The target was an OmpR/PhoB-type domain-containing protein.

Target sequence: MPEIKLYGYMLYDTLEYRISTRTLINIKNGKIKRLGETKARLFNYLLEHAEAKYIADETLYQQVFENNGLRCSKSYLWAMIRQIHAAFLSVGYDRAPLKRYEGKGYVIDQDSIKKFYVMETANLTDIT

Starting binder sequence: MTLREVKKSNGKTQYVFEAPKKDEEEALEEIAEMLSDLGFDRFTALVKDKGDTVIIDVIAKKKQ

Co-folded model of the target and the binder:
């Protein structure tokens, strides 16, 4: 049975985001930005729940920060979101594909993302 | 799931499928099994959410 793994996301058709390395890669210009562990955990959570209407601030406080041993305030969450946007700027985009939702939480712009899966059959050592 | 397009070039084959969004994971498994049966040992897929459906754009390479 072939194994199918979610490798990451293609963003704006030109940015590859790799989950395992927390890395944004602009395939047009070669710019690369690695996200810090906390920012990546936040961004990954938002991406994993991109189908939701939005993700509430309180959910993010609990699931991304407090369950991982970090205190989180509204201002700290806001700062982390801004730093995610800054990472996108560093690779050539004005912002990450996410928006504030009605003062309650955040939502991913589904139109800007594609899931990137890879599959290989059985033998990982197959050199042919 | 519906095969929409096939392109072949340079030892690679591109398949474009459409499936109901609720069936995304099942469709990926079916595609992987189908391509493995056709002799492909590796593929990548980009999945785009279109609302009620997903578009699955697959690039496949044959084992030697």
């Amino acid at each position: 049975m072939p194994e199918i793994k979610l490798y990451g996301y293609m963003l704006y058709d030109t940015l590859e985001y790799r989950i395992s390395t927390r890395t944004l890669i602009n395939i047009k210009n070669g710019k690369i930005k690695r996200l810090g562990e906390t920012k990546a955990r936040l961004f990954n959570y938002l991406l994993e729940h991109a189908e939701a209407k939005y993700i509430a601030d309180e959910t993010l406080y609990q699931q991304v920060f407090e369950n991982n041993g970090l205190r989180c305030s509204k201002s700290y969450l806001w700062a982390m979101i801004r730093q995610i946007h800054a990472a996108f700027l560093s690779v050539g985009y004005d912002r990450a594909p996410l928006k504030r939702y009605e003062g309650k939480g955040y939502v991913i712009d589904q139109d800007s993302i594609k899931k990137f899966y890879v599959m290989e059959t059985a033998n990982l050592t197959d050199i042919t | 799931m519906t095969l929409r397009e096939v392109k072949k070039s340079n030892g690679k084959t591109q398949y474009v499928f459409e499936a109901p969004k609720k069936d995304e994971e099942e469709a990926l498994e079916e595609i992987a099994e189908m391509l493995s049966d056709l002799g492909f040992d590796r593929f990548t897929a980009l999945v785009k959410d279109k609302g009620d459906t997903v578009i699955i754009d697959v690039i496949a390479k044959k084992k030697q």

All structures and changes in binding described here were predicted by computation, and none was measured.

## Variant 1

Phe40Leu/Phe43His, made in the starting binder, had a large negative predicted effect and was dropped. Binder His43 kept the backbone hydrogen bond and packing that phenylalanine had made with target Met119, while position 40 still only grazed target Thr121. A polar imidazole may have suited the methionine less well than a phenyl ring, though the contacts did little to explain so large a loss.

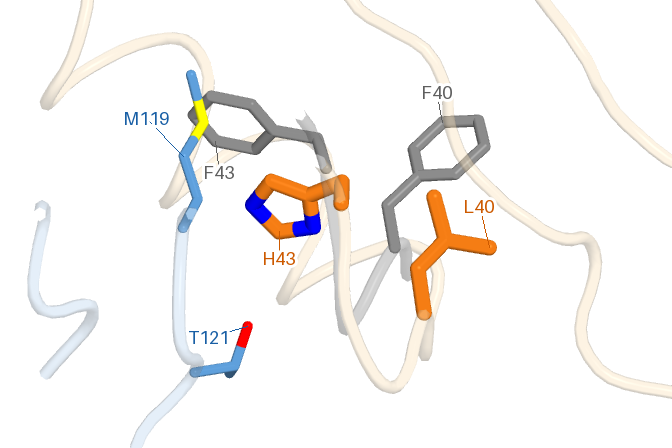
Phe43His and Phe40Leu with target Met119 and Thr121, showing old side chains in gray, new ones in orange and target residues in blue. In every panel, a dashed line is a polar contact in that particular model; the text counts only contacts that most of the models share.

## Variant 2

With Arg4Lys/Gln14Arg, computed binding stayed about level, and the starting design was retained. These positions, on the binder's first and second strands, made no lasting contact with the target before or after, which probably explained their tolerance.

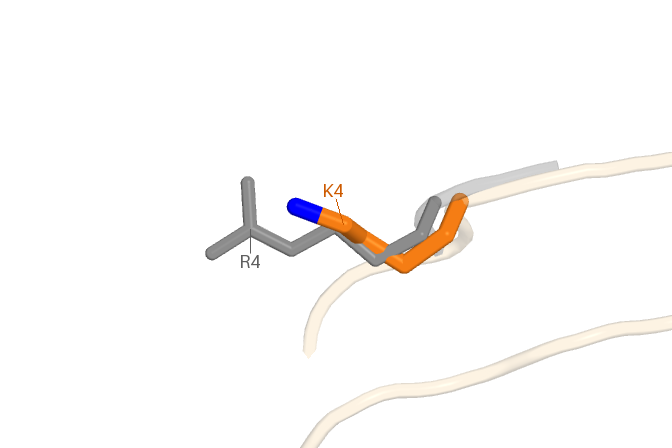
Arg4Lys, with no target residue near enough to be drawn.

## Variant 3

Predicted affinity fell sharply with Arg42Phe/Ala45Tyr, which was discarded. On the binder's third strand, Arg42 had formed a salt bridge with target Glu120, and Ala45 had paired backbone to backbone with target Tyr117. The variant could not be placed reliably, so its contacts were unknown. One possibility was that tyrosine was too bulky to fit where the two strands met.

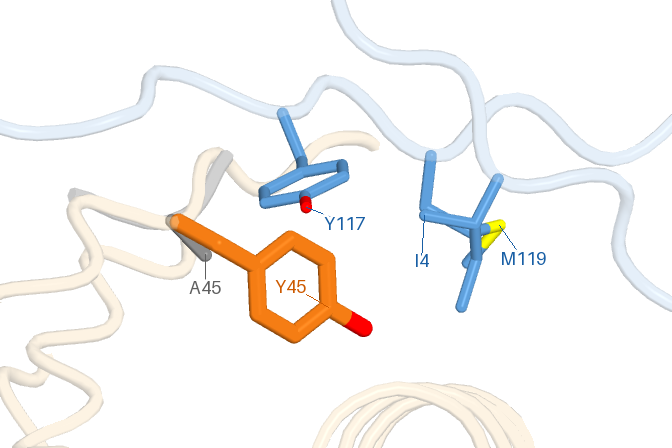
Ala45Tyr with target Ile4, Tyr117 and Met119.

## Variant 4

Arg42Glu/Thr44Ser weakened the modelled interaction and was not kept. Binder Ser44 still lay against target Phe116 and also reached Val118, but binder Glu42 lost the salt bridge to target Glu120 and only brushed Met119. Placing an acid near that target glutamate may have been unfavorable, although the replacements were not tested separately.

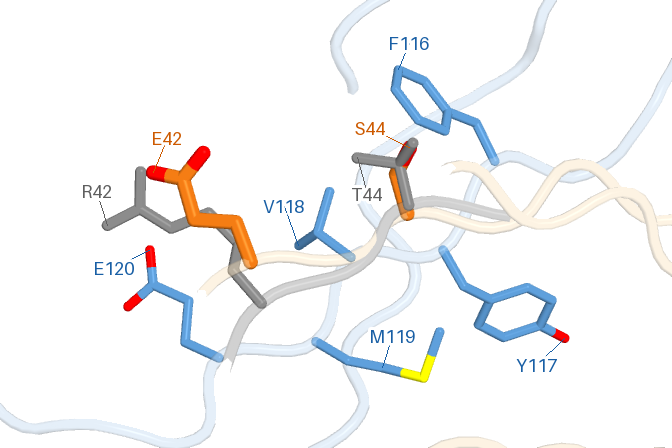
Thr44Ser and Arg42Glu with target Phe116, Val118, Met119 and Glu120.

## Variant 5

Glu24Leu/Ala32Leu/Gln64Met was predicted to impair binding greatly and was set aside. Glu24, on the binder's first helix, had made a salt bridge to target Lys115 and a hydrogen bond to target Tyr117, and leucine could supply neither. Binder Leu32 touched target Pro2 and Met119 where alanine had touched Pro2 and Ile4, and the binder's last residue stayed out of contact. The lost polar bonds were a plausible cause, with added bulk at position 32 another.

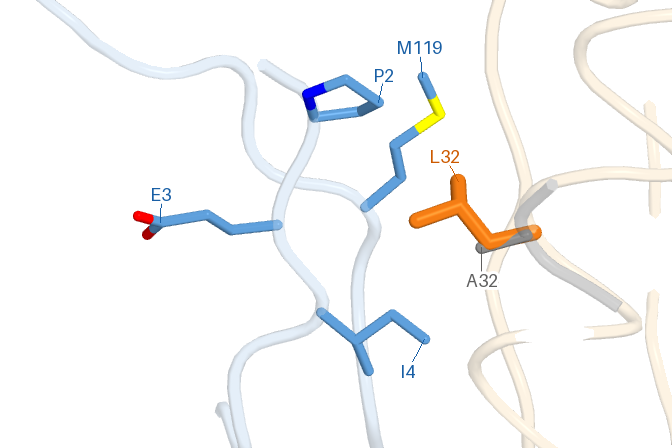
Ala32Leu with target Pro2, Glu3, Ile4 and Met119.

## Variant 6

With Val16Ile/Glu29Gln/Asp49Asn, computed binding went up, and this became the best design so far. Asp49, on the binder's third strand, had hydrogen-bonded to target Gln110 while sitting near the negative charge of target Glu51. Asparagine kept the bond without the charge, so relief of repulsion was a likely contributor. Binder Gln29 only skimmed the target's N-terminal residues and Ile16 made no steady contact, but neither could be ruled out.

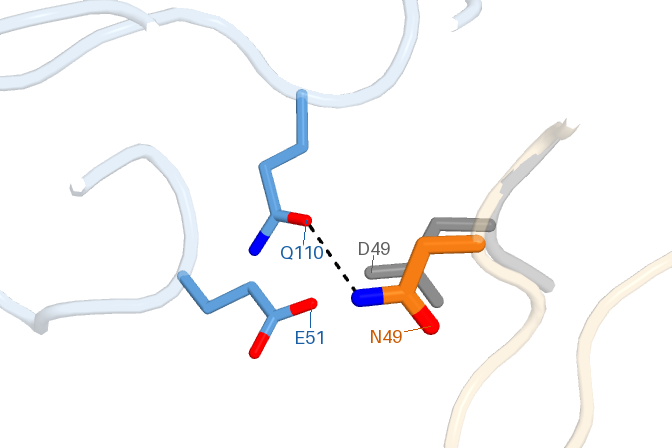
Asp49Asn with target Glu51 and Gln110.

## Variant 7

Gln29Leu/Ala45Leu/Val47Tyr made the modelled interaction much weaker than that of variant 6 and was dropped. The binder shifted: the backbone at position 45 paired with target Lys115 instead of Tyr117, and position 47, the former partner of Lys115, lost contact. Binder Glu24 also lost its bonds to both target residues. The larger strand side chains may not have fitted the original pairing register.

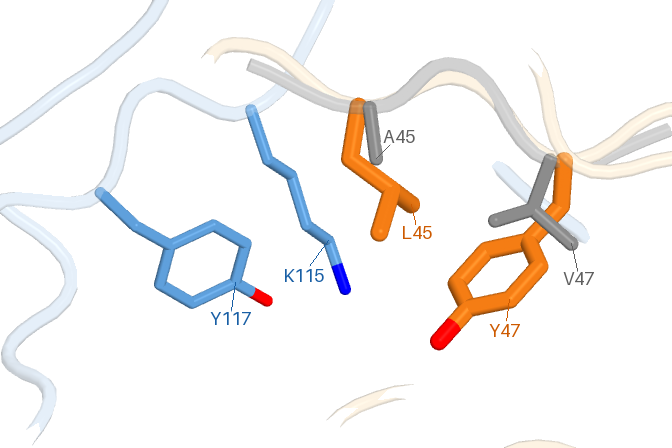
Ala45Leu and Val47Tyr with target Lys115 and Tyr117, the old binder overlaid on the new pose.

## Variant 8

For Leu28Phe/Gln29His/Phe43Gln, the predicted effect was strongly negative, and variant 6 stood. Binder Leu28 had rested against target Tyr117, and binder Phe43 against target Met119. No dependable arrangement emerged for the new complex. Crowding at position 28 or a polar amide at 43 could have disturbed this hydrophobic packing.

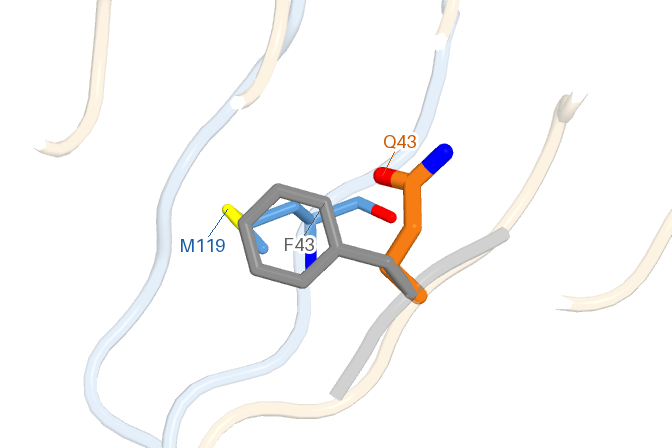
Phe43Gln with target Met119.

## Variant 9

Ala32Glu/Ala45Ile sent computed binding steeply down and was discarded. Binder Ala32 had nestled against target Pro2 and Ile4, while binder Ala45 had paired with target Tyr117. The new binding geometry was too uncertain to interpret. A charge facing nonpolar residues and a branched side chain in an alanine's space were both plausible liabilities.

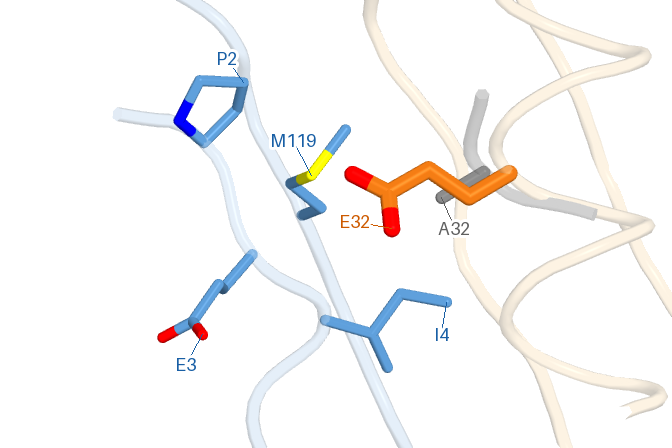
Ala32Glu with target Pro2, Glu3, Ile4 and Met119.

## Variant 10

Predicted affinity rose with Glu25Met/Glu33Asn, which replaced variant 6 as the best design so far. On the binder's helix, Glu25 had made no lasting contact, whereas methionine lay against target Tyr117, a flexible nonpolar chain meeting an aromatic ring. Binder position 33 remained marginal, near target Pro2. Elsewhere, binder Gln29 gained a hydrogen bond to the backbone of that proline, and binder Ala32 lost contact with target Ile4. The new packing probably helped, as might the removal of negative charge.

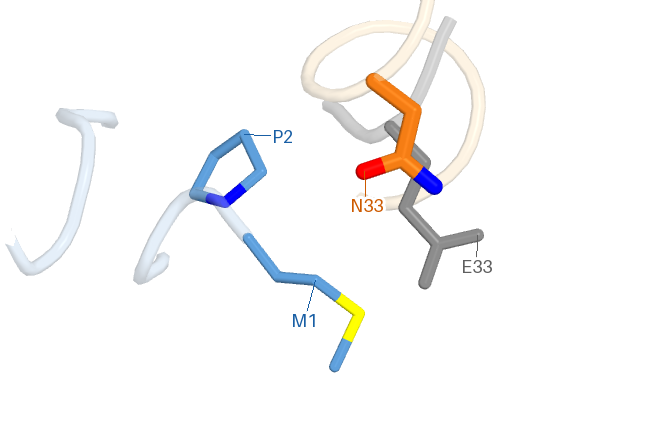
Glu33Asn with target Met1 and Pro2.

## Variant 11

Leu28Ile/Ala45Pro was predicted to impair binding severely relative to variant 10 and was not kept. Both binder positions had engaged target Tyr117, Leu28 by packing and Ala45 through its backbone. The variant gave no trustworthy placement, but proline lacks the amide hydrogen used in strand pairing, making it the likelier cause.

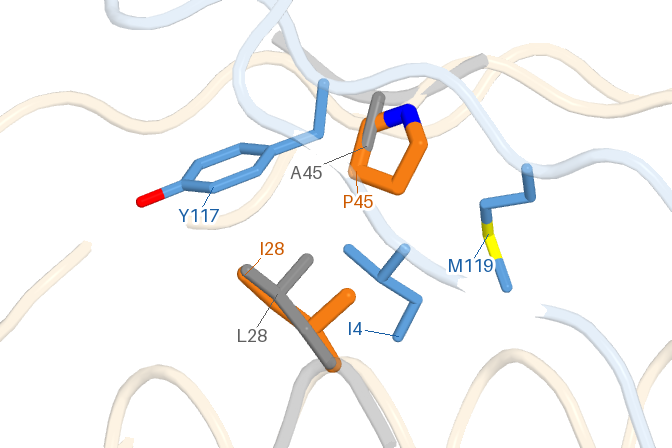
Ala45Pro and Leu28Ile with target Ile4, Tyr117 and Met119.

## Variant 12

With Leu28Gln/Ala32Val/Arg42Gln, the modelled interaction got weaker, so variant 10 was retained. Binder Gln28 touched target Ile4 as well as Tyr117, binder Val32 kept alanine's contacts with target Pro2 and Met119, and binder Gln42 gave up the salt bridge to target Glu120. A polar amide in leucine's hydrophobic setting may have been costly despite the added contact, though its share was not isolated.

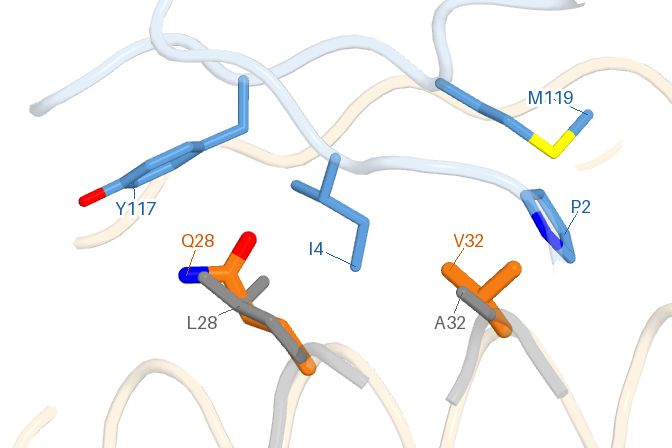
Leu28Gln and Ala32Val with target Pro2, Ile4, Tyr117 and Met119.

## Variant 13

Arg42Asp/Lys63Asn had a negative predicted effect and was dropped. Binder Asp42 made no steady contact where arginine had reached target Glu120, and neighboring binder Asp41 lost its backbone hydrogen bond to target Thr121. Position 63, in the binder's tail, remained out of contact. As in variant 4, an acid at position 42 may have been repelled by the target glutamate.

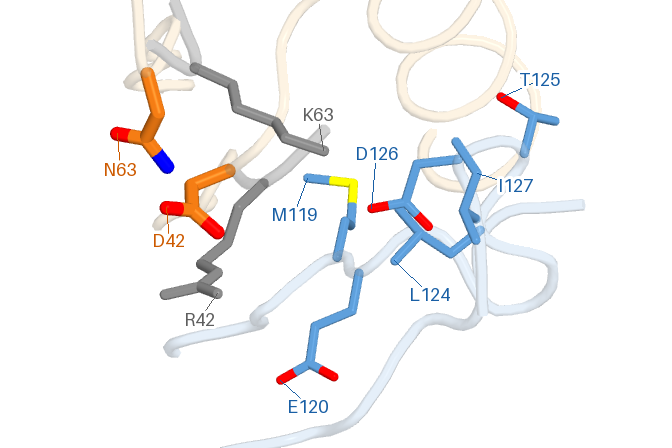
Arg42Asp and Lys63Asn with target Met119, Glu120 and Leu124 through Ile127.

## Variant 14

After Phe43Leu/Leu46His/Asn49Gln, computed binding went down, and the variant was set aside. Binder Leu43 preserved the contacts with target Met119. Binder His46 still met target Lys114 and Phe116 and added Met10, while binder Gln49 kept the hydrogen bond to target Gln110 but lost the one asparagine had made to Glu51. Histidine may have been too polar for its largely nonpolar surroundings, but the contacts singled out no cause.

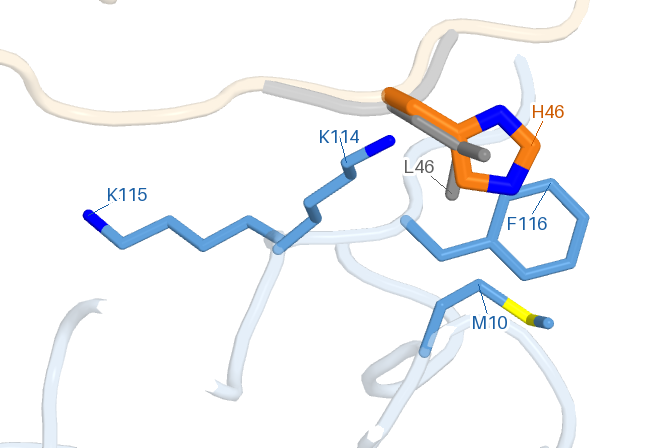
Leu46His with target Met10, Lys114, Lys115 and Phe116.

## Variant 15

Thr44Ile/Leu46Met lowered predicted affinity and was not carried forward. Both positions on the binder's third strand still touched target Phe116, but Met46 exchanged leucine's contact with target Lys114 for one with Met10. These small differences did not clearly explain the result, which suggested that nonpolar character alone was not enough on this face.

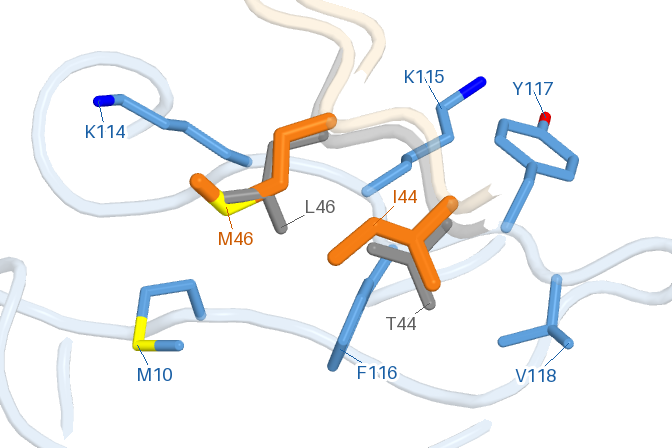
Leu46Met and Thr44Ile with target Met10, Lys114, Phe116 and Val118.

## Variant 16

Lys21Met/Arg42Gln left the modelled interaction essentially unchanged, and variant 10 remained the best design so far. The salt bridges from binder loop residue Lys21 to target Glu51 and from binder Arg42 to target Glu120 both disappeared, leaving only glancing contacts. They apparently contributed little net benefit, as is common for ion pairs exposed to water. This also pointed to the helix replacements as the likelier problem in variant 12.

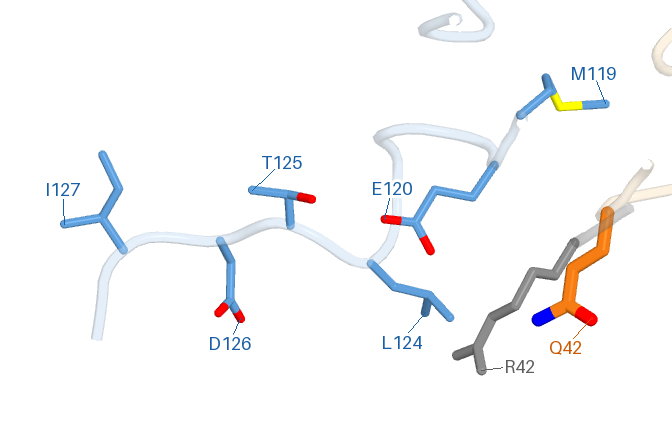
Arg42Gln with target Met119, Glu120 and Leu124 through Ile127.

## Variant 17

Ser36Thr/Phe43Ile was predicted to improve binding and became the best design so far. On the binder's helix, Ser36 had only grazed target Pro2 and Thr121, whereas threonine, with its extra methyl group, settled against Pro2. Binder Ile43 kept the backbone bond and packing with target Met119, and its branched side chain is well suited to a strand. Either replacement could have supplied the gain, which came even though binder Asp41 and Arg42 lost their bonds to target Thr121 and Glu120.

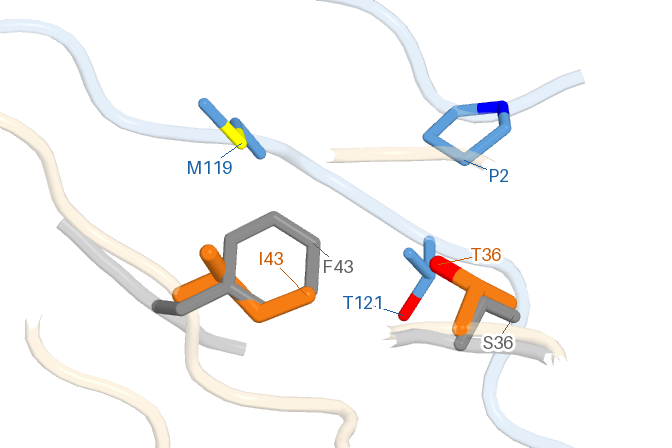
Phe43Ile and Ser36Thr with target Pro2, Met119 and Thr121.

## Variant 18

With Asn49Gln/Lys63Gln, predicted affinity held about steady, and variant 17 was retained. The longer amide at binder position 49 still hydrogen-bonded to target Gln110, and binder position 63 again made no lasting contact. Either amide seemed acceptable, hinting that the loss in variant 14 had arisen at position 43 or 46.

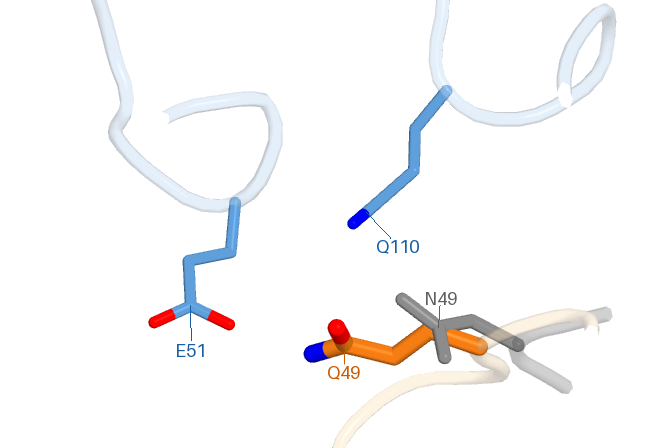
Asn49Gln with target Glu51 and Gln110.

## Variant 19

The predicted effect of Glu24Ser/Lys63Glu was negative, and it was discarded. Binder Ser24 made neither the salt bridge to target Lys115 nor the hydrogen bond to target Tyr117. Binder Lys21 also let go of target Glu51, and binder Met25 of target Ile4. Since position 63 stayed out of contact, the short, uncharged serine was the more probable cause, in line with variant 5.

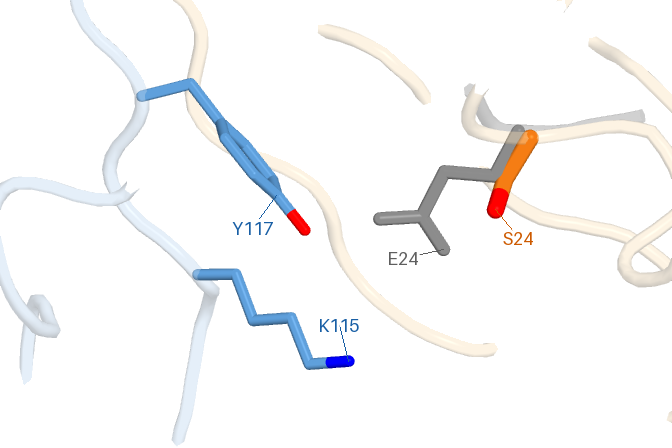
Glu24Ser with target Lys115 and Tyr117.

## Final design

Variant 17 was the best overall, with far stronger predicted binding than the start. It carried Val16Ile/Glu25Met/Glu29Gln/Glu33Asn/Ser36Thr/Phe43Ile/Asp49Asn, and its interface was modelled with confidence.

Final binder sequence: MTLREVKKSNGKTQYIFEAPKKDEMEALQEIANMLTDLGFDRITALVKNKGDTVIIDVIAKKKQ

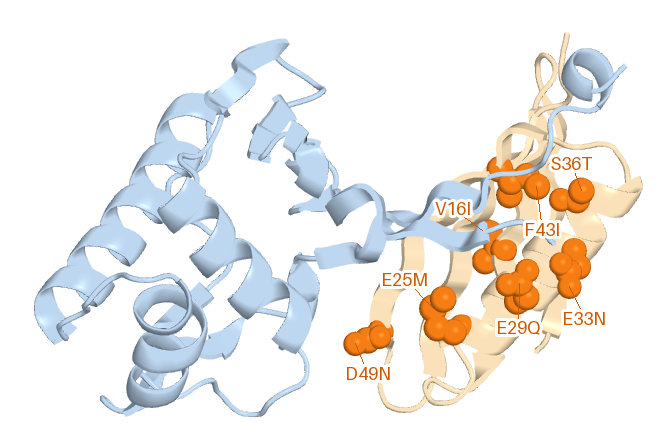
The whole final complex, with the target in pale blue, the binder in pale orange and side chains that differ from the start as orange spheres.

## What the predictions favored

The predictions favored a binder strand whose positions 43, 45 and 47 paired through the backbone with target Met119, Tyr117 and Lys115. Isoleucine, alanine and valine suited those sites, with binder Thr44 and Leu46 against target Phe116. Alongside, the binder's helix covered target Pro2, Ile4, Tyr117 and Met119 using nonpolar Met25 and Leu28, a small Ala32 and Thr36. The preferred polar groups were a glutamate at binder position 24, reaching target Lys115 and Tyr117, and a neutral amide at 49, bonding to target Gln110 near Glu51. The salt bridges from binder positions 21 and 42 appeared dispensable.

Because replacements always came in groups, the features to avoid in the binder were inferences: bulk or proline at 45, bulk at 47, anything larger than alanine at 32, polar side chains at 28, 43 or 46, an acid at 42 or 49, and loss of the glutamate at 24.